A minibinder for the NTR domain of human C17orf58

The target is the NTR domain of the human UPF0450 protein C17orf58. Its site consists mainly of strands and loops, where hydrophobic side chains lie among charged ones.

Target sequence: CARACRSDLDEREAFCESEFAVNGIVHDVDVLGAGIRLVTLLVDRDGLYKMNRLYLTPDGFFFRVHMLALDSSSCNKPCPEFKPGSRYIVMGHIYHKRRQLPTALLQVLRGRLRPGDGLLRSSSSYVKRFNRKREGQIQGAIHTQC

Starting binder, a helical design of 94 residues: GPVTLAELKRRARRMYRQHRRFVRAARARIDDDDEEPEFDPDYLVSMSERFQRLQRRARGNPELRRFLDRFRDVMKAVLSGDDDADERFERLMQ

Predicted structure:
Amino acid sequence: CARACRSDLDEREAFCESEFAVNGIVHDVDVLGAGIRLVTLLVDRDGLYKMNRLYLTPDGFFFRVHMLALDSSSCNKPCPEFKPGSRYIVMGHIYHKRRQLPTALLQVLRGRLRPGDGLLRSSSSYVKRFNRKREGQIQGAIHTQC
Amino acid sequence: GPVTLAELKRRARRMYRQHRRFVRAARARIDDDDEEPEFDPDYLVSMSERFQRLQRRARGNPELRRFLDRFRDVMKAVLSGDDDADERFERLMQ
Repeated sequence: CARACRSDLDEREAFCESEFAVNGIVHDVDVLGAGIRLVTLLVDRDGLYKMNRLYLTPDGFFFRVHMLALDSSSCNKPCPEFKPGSRYIVMGHIYHKRRQLPTALLQVLRGRLRPGDGLLRSSSSYVKRFNRKREGQIQGAIHTQC
Repeated sequence: GPVTLAELKRRARRMYRQHRRFVRAARARIDDDDEEPEFDPDYLVSMSERFQRLQRRARGNPELRRFLDRFRDVMKAVLSGDDDADERFERLMQ
């Protein structure tokens, strides 16, 4: 179970393969079903490592970043865990078009996922607690342009 | 009426004191100084909304906007645990 929940990518690999990379504090986690969560992060300007077309909602001290987290379903536990109030490094893909997701999932979402929101799949995303060592690896990847 | 720099400084000092207390309390709850603290996200949003209201009142006044941009940086430094945040705040308030 724990193996299915862990990313196999290190920080540099995940950064180079992702469409977005941020660090932020979890504001809210809304569980919609088994392995389906909507997550809101509070991200400051220094925490926007790569944004491309990521949709950002300004909010005073922060940008709000919204994302859909889709877990491997086999564990019956959230995977990865997003603890409200804790800071995470998050890298993944961006939701662009409805065809990226099954119609049944779009019905569950009820329009709560918009183009530009993050899209995290357990096999292709990186989610880990923030620390300076991990940030250093990302800054290295930015500097070398992958 | 129009907001003054003096009024913004008074509000910023009250917000800074509250923010400092909040961050100290959050850091006091962790056992390992190398761990990142857990912050109450409702507090962060509330304080961010207070700041946003000040930004709206400063719209159209570059001096006030520069003050608020620097204030935002100081508030971020407190949240990040930077050792020089108090010194930076007092310089801003001069």

All structures are predicted, and every effect on binding is computed from them rather than measured. At the outset, a binder loop runs past target Gly85, the second helix reaches from target His27 to Phe61, and the third helix also meets Phe61. Each variant is compared with the incumbent, the best design so far, and its mutations are carried forward only if it becomes the incumbent. Mutated residues always belong to the binder, and the residues they touch to the target.

The first variant has isoleucine in place of loop residue Val3 and leucine in place of third-helix Phe67, neither in steady contact with the target. It shows poorer predicted binding. The new residues also make no steady contact, but binder Leu79 leaves target Phe62 and binder Arg72 nears the like-charged target Arg45, suggesting an indirect cost.

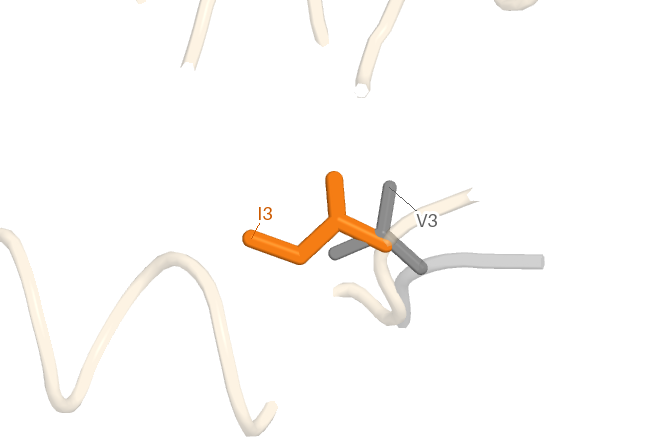
Isoleucine (orange) in place of Val3 (gray), with no target residue, otherwise blue, near enough to draw. Here and below, any dashes link polar atoms that lie close in one sampled model; the text follows the consensus of the predictions, so the two can differ.

In the second helix, histidine goes in place of Pro41, which rests on His27 and Gly85, and tryptophan in place of Leu44, which lies against Ile25, Leu42 and Phe62. Predicted binding worsens greatly. No reliable complex emerges, perhaps because one or both rings lack room.

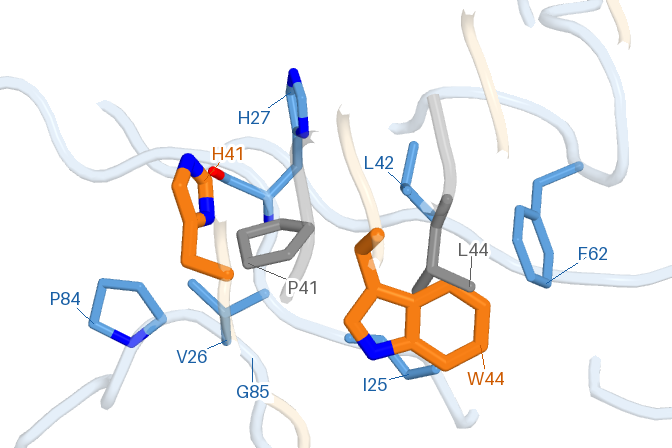
Histidine in place of Pro41 and tryptophan in place of Leu44, with target Ile25, His27 and Phe62.

Next come serine in place of Glu49, which has no steady contact, and alanines in place of Gln52, on Gly60, and Met75, on Phe61. These leave the modelled hold tighter, and the variant becomes the incumbent. Ala52 only grazes Gly60, while Ala75 keeps Phe61 and binder Phe71 joins it there. Shorter side chains may let the helices settle around that ring.

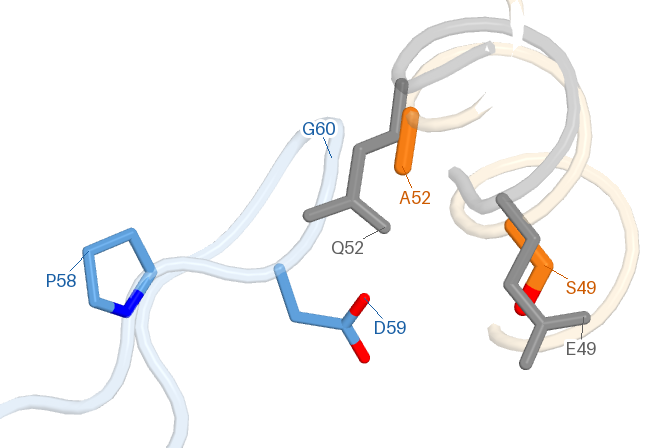
Alanine in place of Gln52 and serine in place of Glu49, with target Pro58, Asp59 and Gly60.

Histidine in place of Pro41, now touching His27, Pro84 and Gly85, is paired with aspartate in place of Phe51, which covers Gly60 and Phe61. The variant shows far poorer predicted binding and cannot be placed with confidence. Crowding at 41 and a charge against an aromatic ring are both plausible causes.

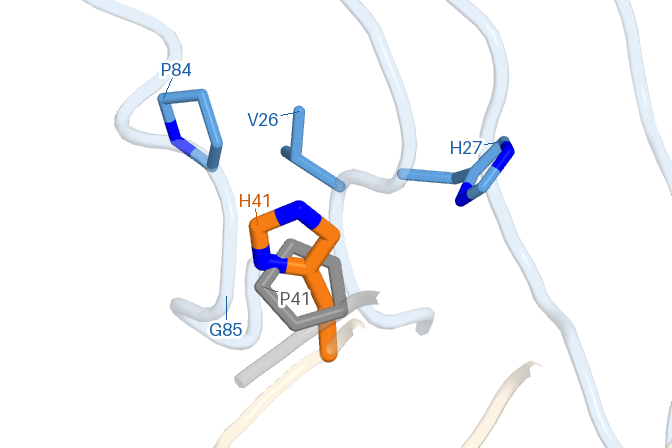
Histidine in place of Pro41, with target His27, Pro84 and Gly85.

At the same two contacts, tyrosines go in place of Pro41 and Phe51. Computed binding worsens sharply, with no dependable arrangement. Since position 51 stays aromatic, suspicion falls on bulk at 41, although the added hydroxyl at 51 could also matter.

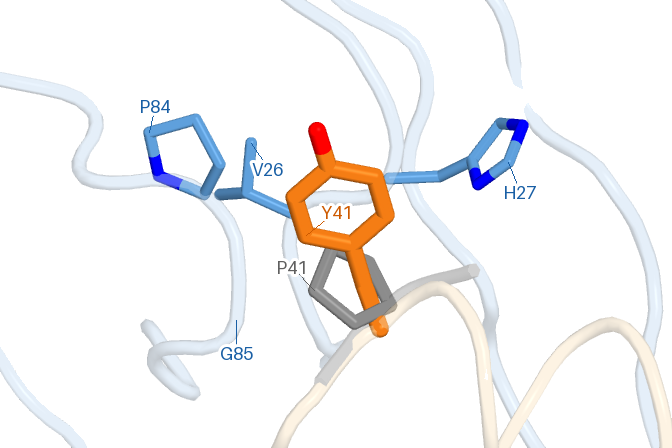
Tyrosine in place of Pro41, with target His27, Pro84 and Gly85.

Another variant has aspartate in place of Glu38, the loop's salt bridge to Lys83, with phenylalanine in place of Leu44, on the Ile25 patch, and isoleucine in place of Phe51, on Gly60 and Phe61. These leave the predicted hold far looser. The binder sits differently: Phe44 keeps the patch, but Asp38 has no steady partner and Ile51 loses Phe61. Both may lack the necessary reach.

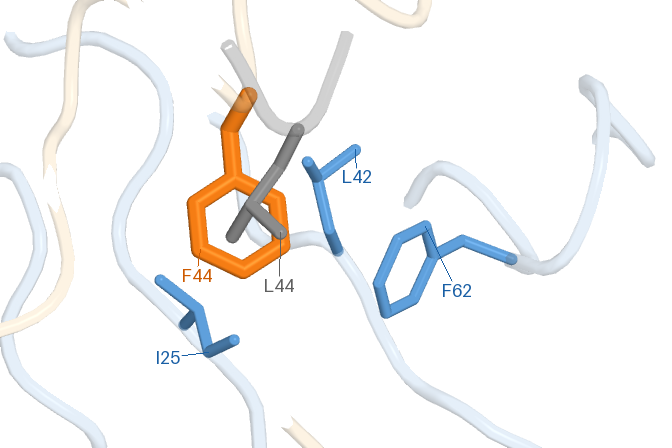
Phenylalanine in place of Leu44, with target Ile25, Leu42 and Phe62.

Valine in place of first-helix Phe22, which is out of contact, accompanies alanines in place of Pro41 and Val45, both on His27. The variant shows slightly better predicted binding and becomes the incumbent. Both alanines keep His27, though Ala41 gives up Gly85, Ala45 gives up Leu42, and binder Leu44 leaves Phe62. These losses do not explain the gain.

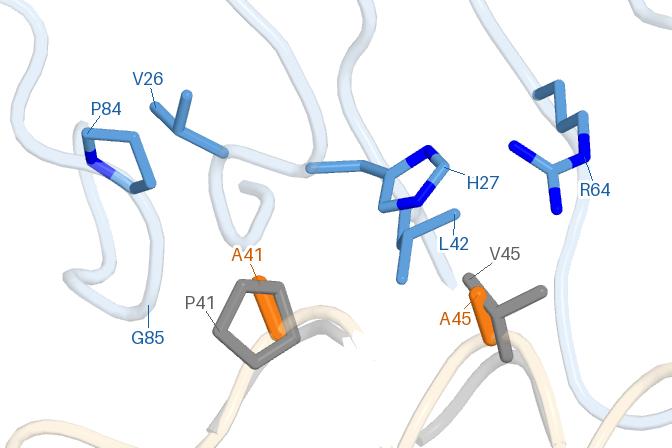
Alanines in place of Pro41 and Val45, with target His27, Leu42 and Pro84.

Tyrosine goes in place of Phe39, which touches Ile25 and forms a backbone hydrogen bond with Gly85. With it come tyrosine in place of Ala41, on His27 and Pro84, and methionine in place of Phe51, on Gly60 and Phe61. Modelled binding worsens greatly. No credible complex forms, again consistent with limited room at 41.

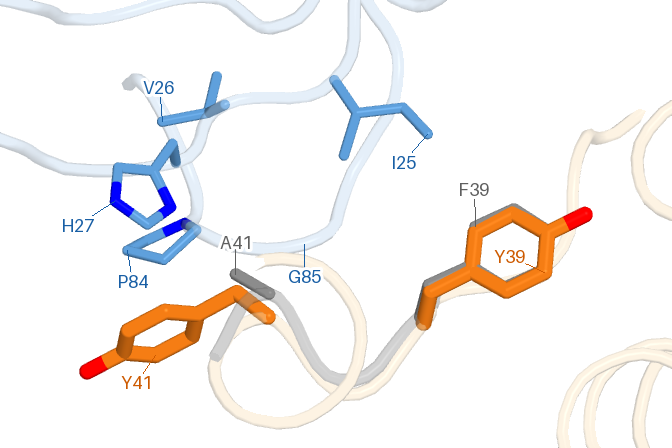
Tyrosines in place of Ala41 and Phe39, with target Ile25, His27 and Gly85.

Serine in place of Ala41, on His27 and Pro84, and leucine in place of Met47, on Phe61, leave the predicted hold about as it was. The incumbent stays. Ser41 retains His27 and Leu47 retains Phe61, suggesting that replacements of similar size are tolerated.

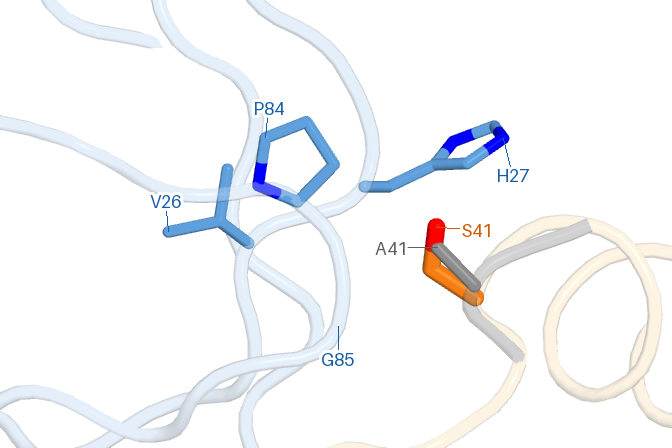
Serine in place of Ala41, with target His27 and Pro84.

Along the second helix, glutamate goes in place of Ser49, which brushes Asp59, leucine in place of Phe51, on Gly60 and Phe61, and arginine in place of Gln55, which brushes Gly60. The variant shows essentially unchanged predicted binding and is not kept. Leu51 retains Phe61 and Arg55 forms a salt bridge with Asp59, but binder Ser48 loses its hydrogen bond to that residue's backbone. Gains and losses may cancel.

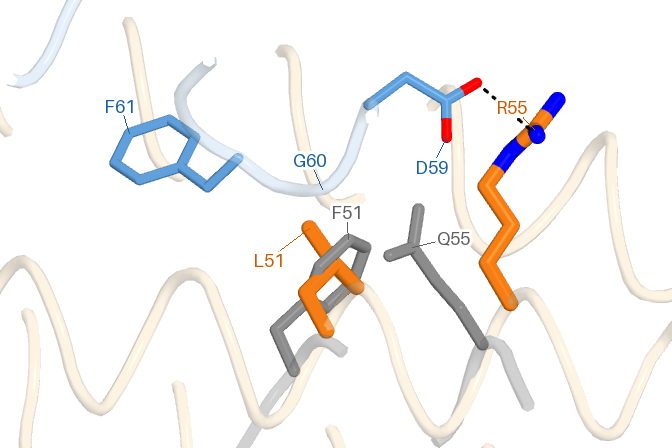
Leucine in place of Phe51 and arginine in place of Gln55, with target Asp59, Gly60 and Phe61.

Binder Ser48 hydrogen-bonds to the backbone of target Asp59 and Phe61. Isoleucine in its place comes with histidine in place of Glu38, the partner of Lys83, and arginine in place of Ser49, beside Asp59. Predicted binding worsens severely, and the binder's position becomes uncertain. Isoleucine has no hydroxyl and histidine no negative charge, so lost polar pairing is a likely cause.

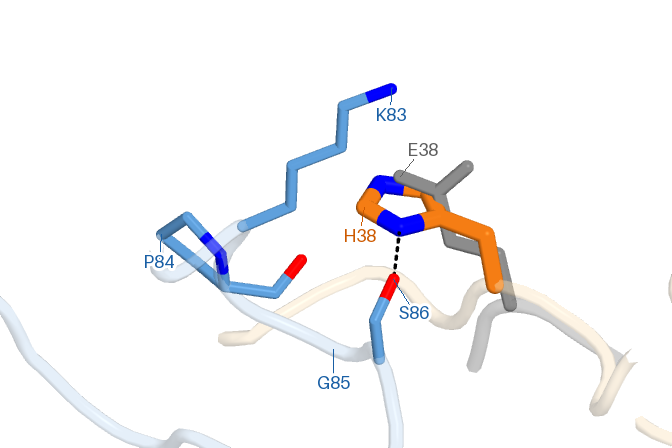
Histidine in place of Glu38, with target Lys83, Gly85 and Ser86.

Tyrosine in place of first-helix His19, which has no steady contact, and proline in place of Ala41, on His27 and Pro84, leave the computed hold much as it was. The incumbent remains. Pro41 regains Gly85, and binder Tyr19 and Met15 reach Phe61 as binder Met47 leaves it, possibly an even exchange.

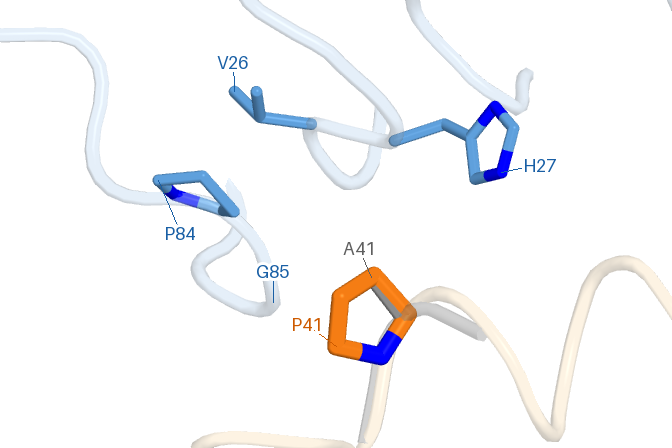
Proline in place of Ala41, with target His27, Pro84 and Gly85.

Proline in place of Ala41 recurs, with isoleucine in place of Val3 and glutamate in place of Gln18, both outside the interface. The variant shows poorer predicted binding. Pro41 again adds Gly85, but binder Ala45 loses His27 and binder Lys76 no longer presses on Asp46. Both variants containing Ile3 fare worse, though neither isolates it.

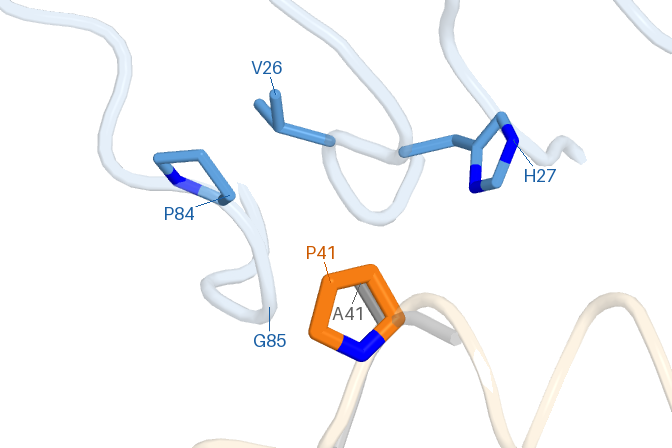
Proline in place of Ala41, with target Val26, His27, Pro84 and Gly85.

Aspartate goes in place of Pro37, which skims Gly85, and arginines in place of Met47, on Phe61, and Lys76, which forms salt bridges with Asp44 and Asp46. Expected binding worsens greatly, and no trustworthy complex results. A charge beside Phe61 or a more flexible loop could be responsible.

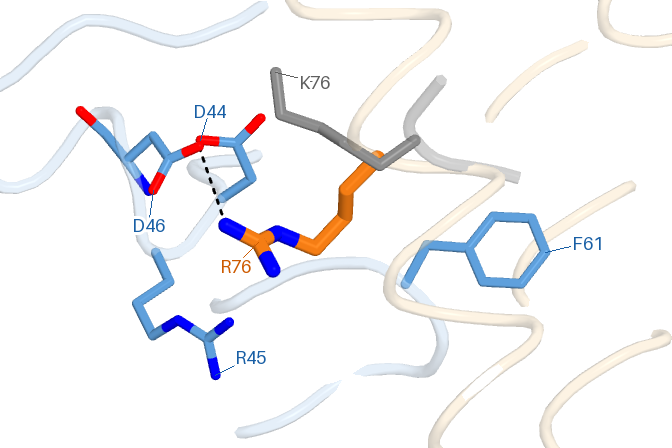
Arginine in place of Lys76, with target Asp44, Arg45, Asp46 and Phe61.

Histidines in place of Ser48, bonded to the target backbone, and Gln55, at the edge of Gly60, leave the modelled hold far looser. The binder finds no well-defined seat. A ring probably cannot fit where serine approaches the backbone so closely.

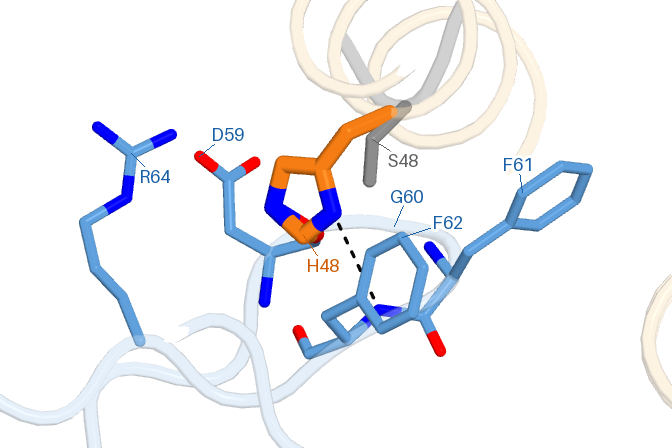
Histidine in place of Ser48, with target Asp59, Phe61 and Phe62.

Phenylalanine goes in place of loop residue Glu36, which pairs with Arg87 and touches Phe130, and valine in place of Leu44, on Ile25. The variant shows far poorer predicted binding. Phe36 meets Ile25, Arg87 and Phe130, and Val44 meets Ile25 and Phe62. However, the salt bridge is gone, binder Phe39 loses Ile25, and binder Ala41 and Ala45 lose His27. The new packing seems to displace more useful contacts.

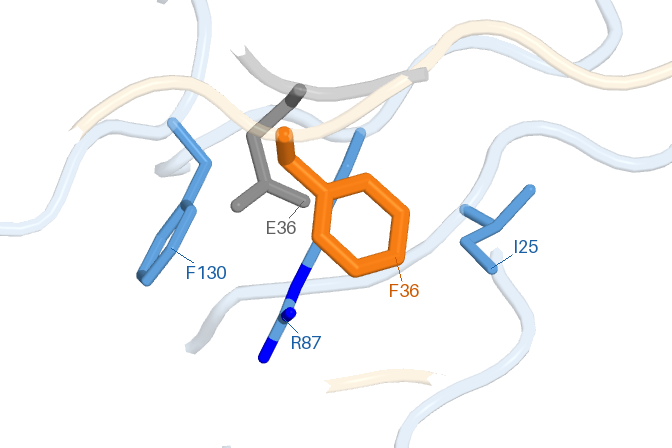
Phenylalanine in place of Glu36, with target Ile25, Arg87 and Phe130.

In the same loop, proline goes in place of Asp33, which has no steady partner, and tryptophan in place of Phe39, on Ile25 and bonded to Gly85. Predicted binding improves slightly, giving a new incumbent. Trp39 keeps both interactions and also lies against Gly85, although binder Glu38 loses Lys83. The broader ring may help, as may stiffening by Pro33, which stays out of contact.

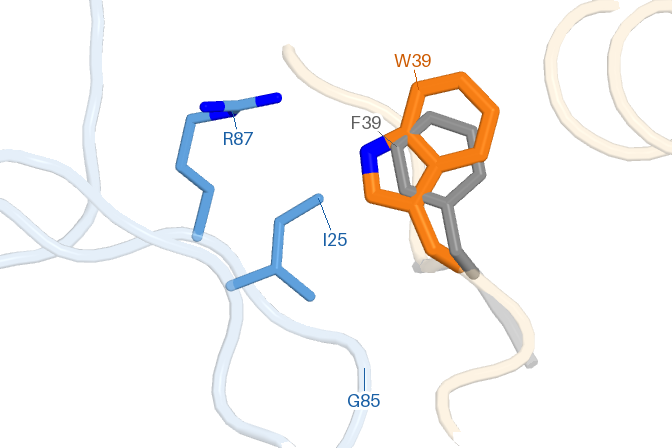
Tryptophan in place of Phe39, with target Ile25, Gly85 and Arg87.

Phenylalanine in place of Glu36, the partner of Arg87, now comes with valine in place of Phe51, on Gly60 and Phe61, and arginine in place of Lys76, the partner of Asp46. These leave the predicted hold looser. Val51 keeps its neighbors and Arg76 still pairs with Asp46, but Phe36 touches Arg87 without a salt bridge. That loss, or the smaller side chain at 51, may account for the decline.

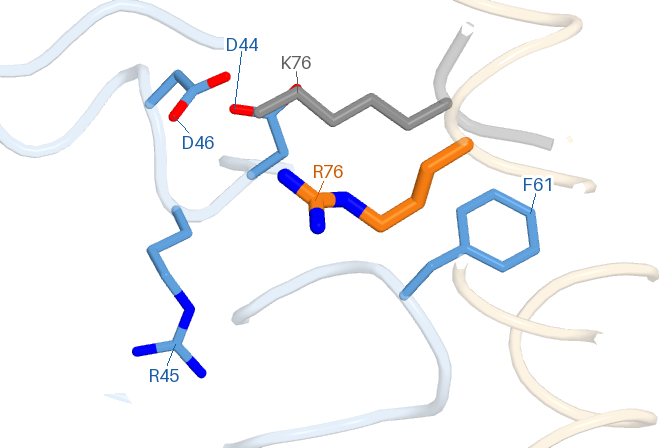
Arginine in place of Lys76, with target Asp44, Asp46 and Phe61.

In the first helix, tyrosine goes in place of His19 and glutamine in place of Ala26, neither in steady contact. The variant shows slightly better predicted binding and becomes the incumbent. Gln26 stays out of contact, while binder Tyr19 and Phe71 meet Phe61 as binder Met47 withdraws, and binder Asp42 gains a hydrogen bond to His27. Aromatic packing may contribute, but Tyr19 brings no net gain alongside Pro41, so it cannot take sole credit.

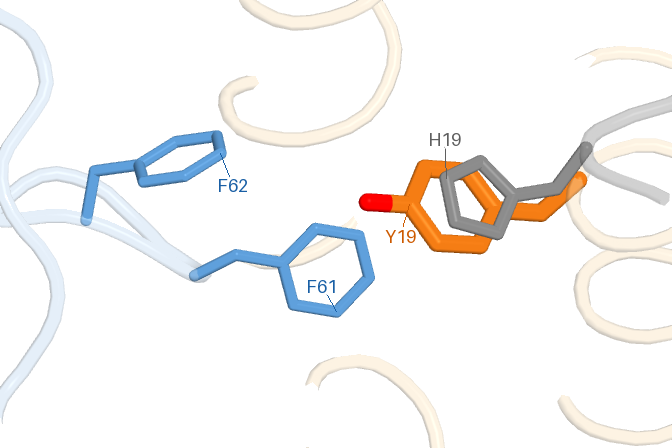
Tyrosine in place of His19, with target Phe61 and Phe62.

This variant is the best overall, with predicted binding far better than the start and a confidently modelled interface. It carries Tyr19, Val22, Gln26, Pro33, Trp39, Ala41, Ala45, Ser49, Ala52 and Ala75.

Final sequence: GPVTLAELKRRARRMYRQYRRVVRAQRARIDDPDEEPEWDADYLASMSSRFARLQRRARGNPELRRFLDRFRDVAKAVLSGDDDADERFERLMQ

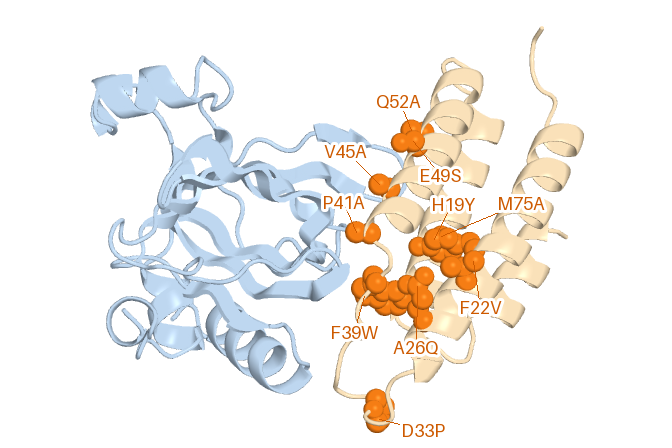
The final complex, with the target pale blue, the binder pale orange and the changed side chains as orange spheres.

The predictions favor a binder that surrounds target Phe61 with largely nonpolar side chains, here Tyr19, Phe51, Phe71 and Ala75, while binder Leu44 and Leu79 cover target Phe62. They favor serine at binder position 48 for bonding to the target backbone, small residues at 41 and 45 against target His27, and a broad aromatic at 39 over target Ile25 and Gly85. Complementary charges complete the interface: binder Glu36 with target Arg87, binder Glu38 with target Lys83 and Arg129, and binder Lys76 with target Asp44 and Asp46.

In the binder, they disfavor aromatic rings at 41, bulk at 48, phenylalanine at 36 and the tested replacements of Glu38 and Leu44. At 51, only leucine replaces phenylalanine without a predicted loss. Because every variant combines mutations, these preferences remain inferences about individual positions.